# Reading mutations in a minibinder against a spore coat protein U/FanG domain

How can a helical binder grip a sheet of β-strands where tyrosines and small aliphatic side chains lie among polar and charged ones? It must cover the nonpolar patches without stranding groups that need hydrogen bonds. This is the problem posed by a spore coat protein U/FanG domain-containing protein from Limnohabitans.

Target sequence: MNCIQRNLRNLLPLLGMCCAMGSHAATQTATMDVSATIVASCKLSVMGLKFDNVEPGVDKNAAAVLASTCTSGTAYTLDLSNGGHSTTTGGTGDQFRRQMASGNNRLPYILYKDGGAEIGASAAGAGNNNLLTDGMGNGYEKSMNIYGRVIGAETKNSRAGNYSDQVVVTIAF

Starting binder, 64 residues: NERRRRRLREFKKRFENFLGFLEFVMEERKKAGNPMSREEAEREILKFIEMLLEFLEEEEEEEQ

Modelled complex:
Amino acid sequence: MNCIQRNLRNLLPLLGMCCAMGSHAATQTATMDVSATIVASCKLSVMGLKFDNVEPGVDKNAAAVLASTCTSGTAYTLDLSNGGHSTTTGGTGDQFRRQMASGNNRLPYILYKDGGAEIGASAAGAGNNNLLTDGMGNGYEKSMNIYGRVIGAETKNSRAGNYSDQVVVTIAF
Amino acid sequence: NERRRRRLREFKKRFENFLGFLEFVMEERKKAGNPMSREEAEREILKFIEMLLEFLEEEEEEEQ
């Protein structure tokens, strides 16, 4: 009698403890990995640069706008090609002219960036004379002017014709 | 309105840079004994403004 009653009395406190434990919620956690990738990219837009009518012996200027947009934090460079008909026969050293063409005829011209800095040749061992700029993207459009000159003294004997050239703008990122 | 203010700042910057280039050309012409007249400089400014307006119109079309 006493062993059974003692065992039943001991079970009541144990049952009360189970009820107290049953009122506390157990929690479990797991980690969900979340990921994304933003791909570095650049966009490039450029106007045609038009001298229009050029009078032999008379200086002529032109301008165009170049615009680029790179993702934030994307390093980039902008440069120009030599065009299709550039000279390599400058006087001393690295003198250079881009040329427009009309059949076998040539019309020399010079390209500049801000402050009168000439955009020179893309040439091995000559450094980055053709560099327009380098920079870091910020997600917004950035623009710059490109200027052109035809020097009248270089055109006195130029033949009539429709002159053109193609200069490749490259954005590297 | 932030888009309009950004466009105005861009116009101003491009125009200021053009004026710097025009000053360079005027100096080079003077060195060559062929100074640019005021009327010639005014024509260059107007040509640049027209070109810049054309560029802005092209950007507007691309945004649509």

All structures and changes in binding here are computed predictions, not measurements. Each mutant is compared with the parent sequence, the best design so far. Mutations are always in the binder, which meets the target with two helices.

1. Suppose Glu44Val were introduced into the binder. What would happen to its binding? Result: It would probably weaken greatly. Glu44, in the second helix, rests against target Asn61, and the mutant has no reliable placement on the target. Valine may be too short and nonpolar for this amide neighbor. The parent sequence stays.

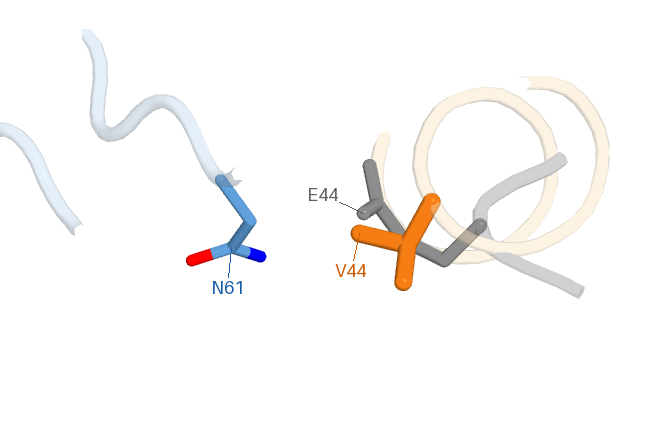
Glu44Val overlaid on the parent pose near target Asn61, with the old side chain gray, the new one orange and target residues blue. In every panel, a dashed line is a polar contact in that particular model; the text follows the consensus of the predictions, so the two can differ.

2. Does the binder bind the target better with Val25Ile? Result: No, it is predicted to bind far worse. Val25, in the first helix, only grazes target Asn61 and Arg149, yet one extra carbon leaves the complex uncertain. Crowding is possible, but such light contacts do not explain the loss. Valine is kept.

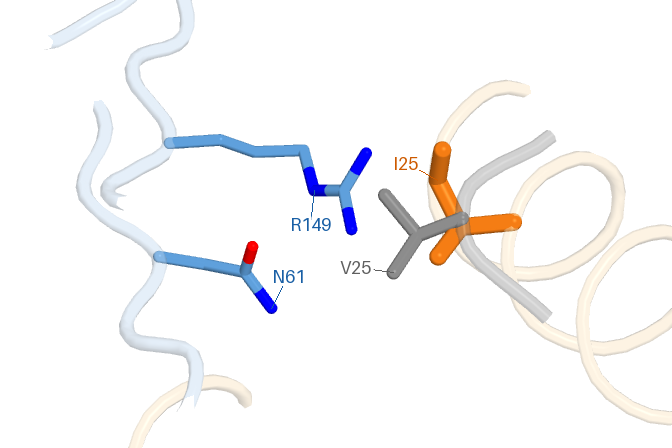
Val25Ile overlaid on the parent pose, with target Asn61 and Arg149.

3. Say whether Phe18Leu raises binding. Result: It doesn't; it sharply lowers predicted binding. Phe18, in the first helix, lies against target Tyr147 and hydrogen bonds to it through the binder backbone. The mutant finds no dependable pose, perhaps because leucine lacks a flat ring to lay against tyrosine. It is discarded.

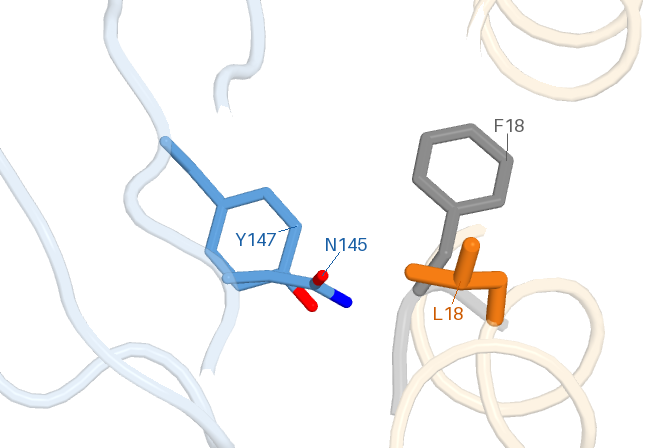
Phe18Leu overlaid on the parent pose, with target Asn145 and Tyr147.

4. Tell me if Glu44Thr compromises binding. Result: Yes, predicted binding is badly compromised. Threonine offers a hydroxyl where glutamate meets target Asn61, but the binding arrangement becomes unclear. Like valine, it is short, uncharged and β-branched, a shape that helices tend to disfavor. Glutamate remains.

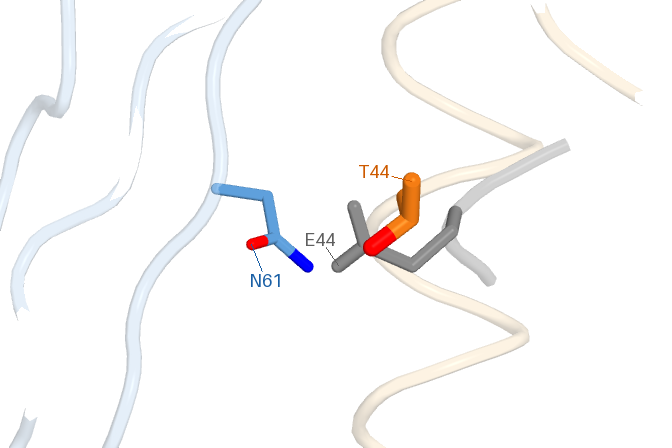
Glu44Thr overlaid on the parent pose beside target Asn61.

5. What would happen to binding if Met51Ser were introduced? Result: It would probably fall steeply. From the second helix, Met51 spreads over target Met47, Ala63, Ala64 and Val65. The mutant cannot be placed with confidence, plausibly because small, polar serine leaves that nonpolar patch uncovered. Methionine stays.

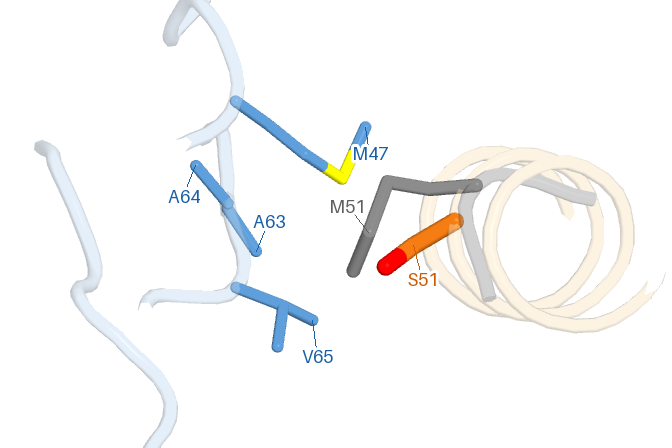
Met51Ser overlaid on the parent pose, with target Met47, Ala63, Ala64 and Val65.

6. Does the binder bind better with Arg14Tyr? Result: No, far worse in the prediction. Arg14, in the first helix, touches target Val65, hydrogen bonds to Ser143 and uses its backbone to bond to Asn145. No trustworthy complex emerges with tyrosine, whose rigid ring probably cannot mimic a flexible chain with a hydrogen-donating tip. Arginine is retained.

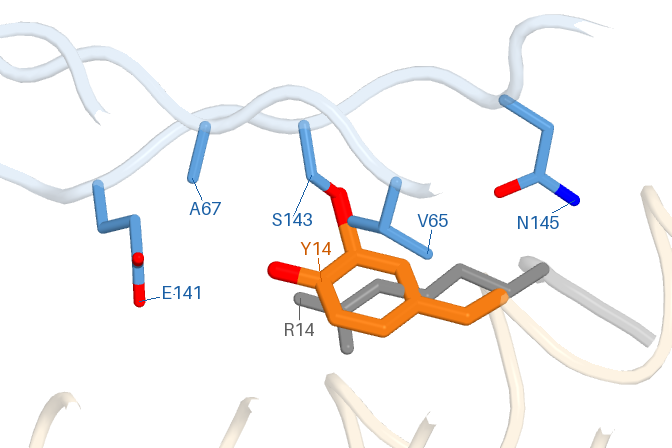
Arg14Tyr with target Val65, Ala67, Glu141, Ser143 and Asn145.

7. Say whether Phe21Tyr raises binding. Result: It doesn't; predicted binding drops a long way. Phe21, in the first helix, nestles among target Tyr112, Tyr147 and Arg149. Adding a hydroxyl puts the pose in doubt, suggesting little room there or no partner for a polar tip. The mutation is dropped.

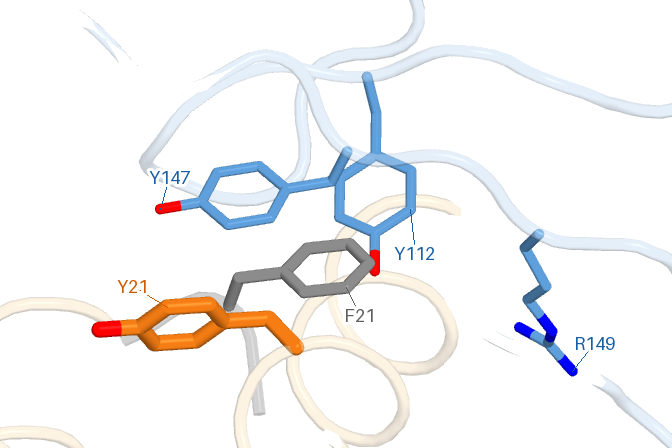
Phe21Tyr among target Tyr112, Tyr147 and Arg149.

8. Tell me if Asn17Phe compromises binding. Result: Yes, severely, according to the prediction. Asn17, in the first helix, touches and hydrogen bonds to target Asp114, while its backbone bonds to Tyr147. The mutant has no settled position, perhaps because a bulky ring gives the carboxylate no hydrogen bond donor. Asparagine stays.

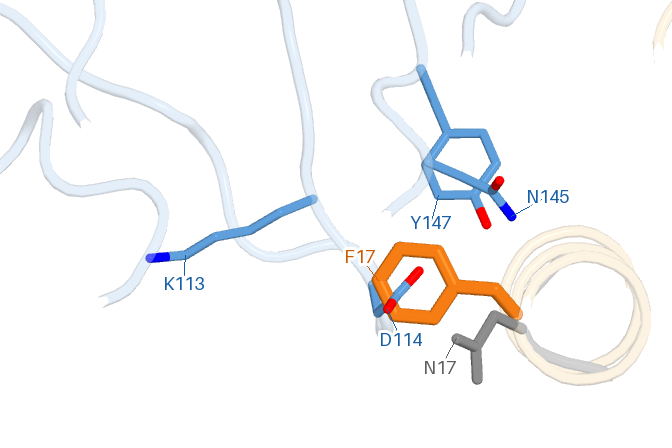
Asn17Phe overlaid on the parent pose, with target Lys113, Asp114, Asn145 and Tyr147.

9. Suppose Phe21Trp were introduced. What would happen to binding? Result: It would likely weaken greatly. Tryptophan remains aromatic, but the fit against target Tyr112, Tyr147 and Arg149 is no longer convincing. As with tyrosine, the larger side chain may overfill the space. The parent sequence stands.

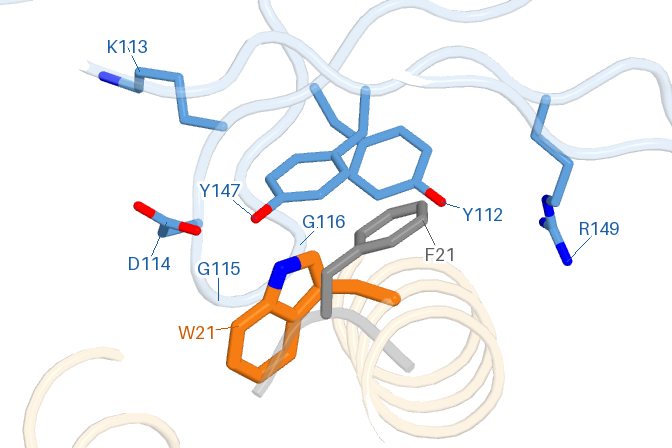
Phe21Trp with target Tyr112, the Lys113 to Gly116 stretch, Tyr147 and Arg149.

10. Does the binder bind better with Phe21Leu? Result: No, it is expected to bind much worse. Going smaller also leaves no credible pose. Together, the substitutions suggest that the target's two tyrosines and arginine call for both the flat face and the size of phenylalanine, which is kept.

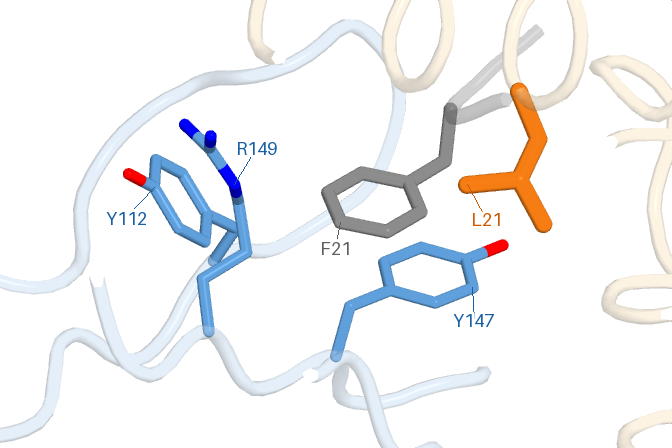
Phe21Leu overlaid on the parent pose, with target Tyr112, Tyr147 and Arg149.

11. Say whether Phe48Leu raises binding. Result: It doesn't; it lowers predicted binding considerably. Phe48, in the second helix, covers target Ala63 and Asn145. With leucine the docking is uncertain, possibly because a smaller side chain cannot span both. Phenylalanine remains.

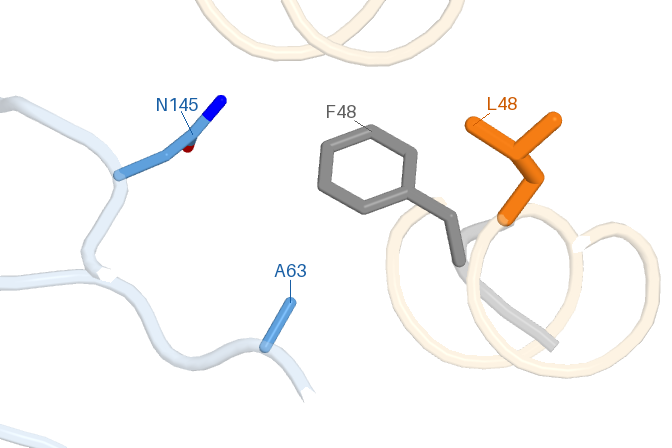
Phe48Leu overlaid on the parent pose, with target Ala63 and Asn145.

12. Tell me if Phe24Tyr compromises binding. Result: Yes, the predicted loss is large. Phe24, in the first helix, leans on target Tyr112 and Gly116, and the mutant cannot be positioned reliably. Glycine lets a ring approach the backbone closely, which may leave no space for a hydroxyl. The mutation is set aside.

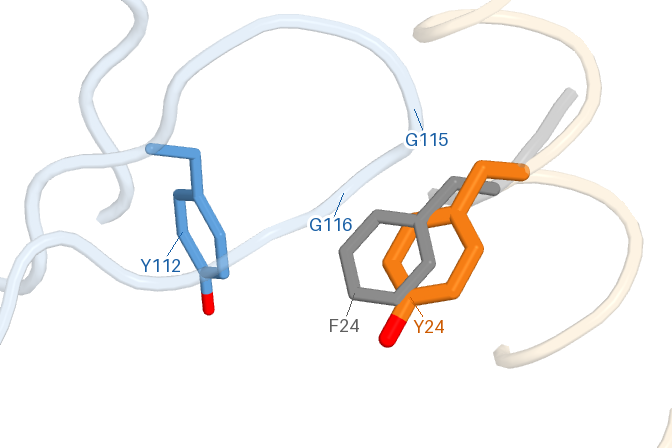
Phe24Tyr overlaid on the parent pose, with target Tyr112, Gly115 and Gly116.

13. What would Phe18Val do to binding? Result: It would probably weaken it greatly. Valine offers target Tyr147 even less surface than leucine does, and again no clear complex forms in the model. The missing ring is a likely common cause. Phe18 stays.

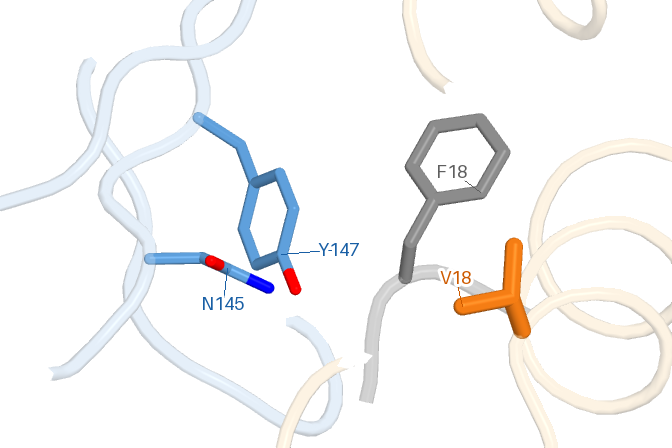
Phe18Val overlaid on the parent pose, with target Asn145 and Tyr147.

14. Does the binder bind better with Glu44Ser? Result: No, it is predicted to bind far worse. Unbranched serine also leaves the pose unresolved, so β-branching alone cannot account for this position. Glutamate's reach toward target Asn61, its charge or its helix preference may matter, and these mutants do not separate them. Glu44 is kept.

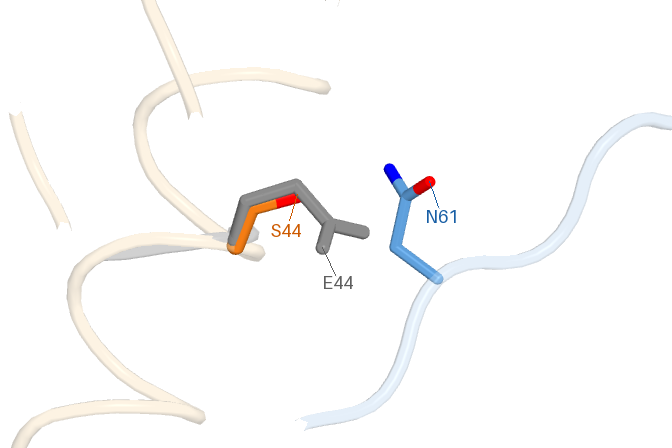
Glu44Ser overlaid on the parent pose near target Asn61.

15. Say whether Phe55Trp raises binding. Result: It does, by a large predicted margin. Phe55, in the second helix, meets target Met47, Val65 and Ala67, while tryptophan keeps steady contact with the first two. Its broader ring may cover this nonpolar patch more fully, though no new partner explains the gain. This mutant becomes the parent sequence.

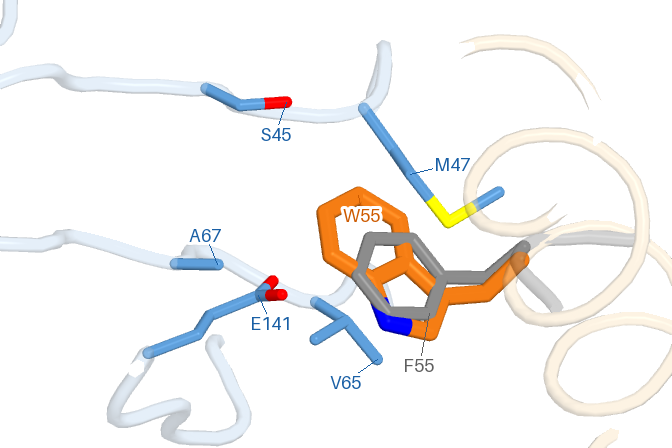
Phe55Trp with target Ser45, Met47, Val65, Ala67 and Glu141.

16. Tell me if Leu52Ala compromises binding. Result: It doesn't; it strengthens predicted binding. Leu52, in the second helix, only brushes target Val65, and alanine makes no lasting target contact. Elsewhere, binder Glu10 gains a hydrogen bond to the backbone of target Ser143, while binder Arg14 loses one to that backbone and settles against Val65. Removing bulk may let neighboring side chains seat better. The parent sequence now carries Phe55Trp + Leu52Ala.

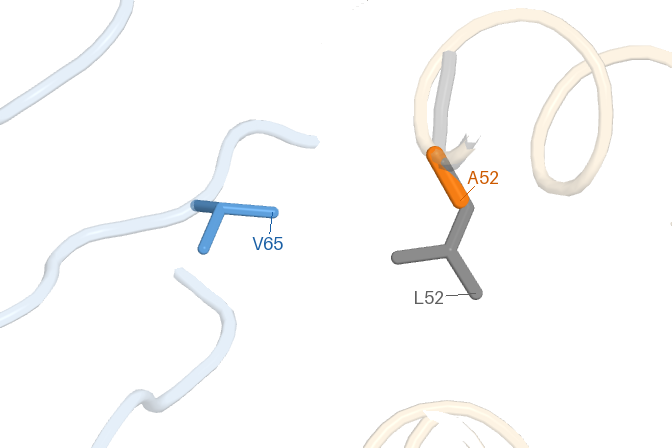
Leu52Ala beside target Val65.

17. Suppose Phe18Leu were introduced into this parent sequence. What would happen to binding? Result: It would probably weaken greatly. Leucine still touches target Tyr147, but the backbone hydrogen bond to it disappears. Binder Glu10 also loses a hydrogen bond to target Ser143, and binder Trp55 loses a contact it has with Ala67 in this parent. Binder Glu59 moves away from the like charge of target Glu141, evidently too little compensation. These distant changes suggest that the ring helps position the whole binder. Phe18 is retained.

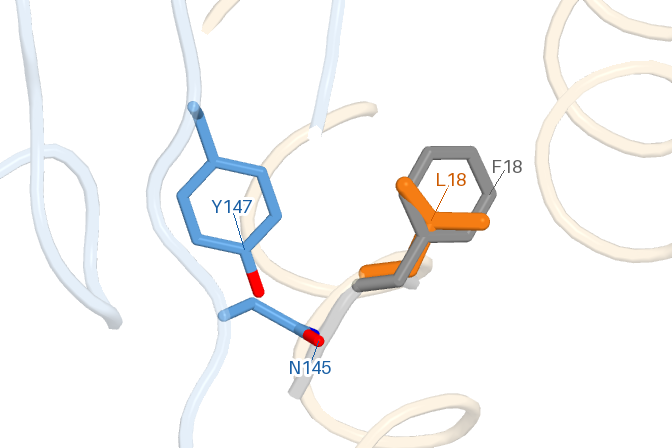
Phe18Leu with target Asn145 and Tyr147.

The best design overall is Leu52Ala + Phe55Trp, with a confidently modelled interface and far better predicted binding than the starting binder.

Final sequence: NERRRRRLREFKKRFENFLGFLEFVMEERKKAGNPMSREEAEREILKFIEMALEWLEEEEEEEQ

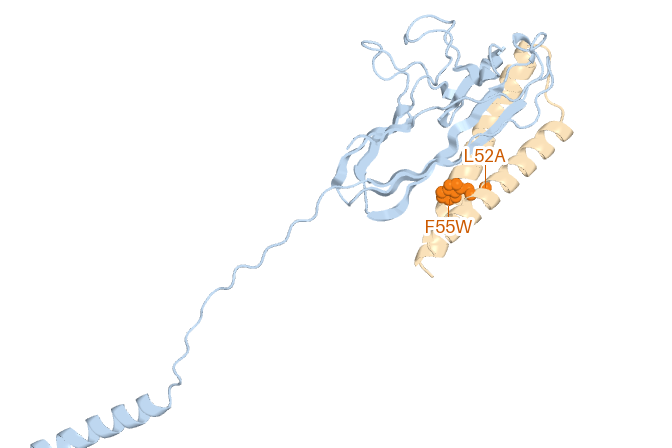
The final complex, with the target pale blue, the binder pale orange and the side chains that differ from the start as orange spheres.

What does this target want from a binder? Around target Tyr112, Gly116, Tyr147 and Arg149, the predictions favor phenylalanine at binder positions 18, 21 and 24, with Val25 alongside. Over the target's Met47 and Ala63 to Ala67 patch, they favor broad nonpolar coverage from binder Phe48, Met51 and Trp55, with a small alanine at 52. They also favor long or hydrogen-bonding polar side chains where the target is polar: binder Arg14 at Ser143, Asn17 at Asp114 and Glu44 at Asn61.

The predictions argue against shrinking binder positions 18, 21, 44, 48 or 51, enlarging 21, 24 or 25, and putting aromatic rings at 14 or 17. Of the enlargements tried, only tryptophan at 55 is favored.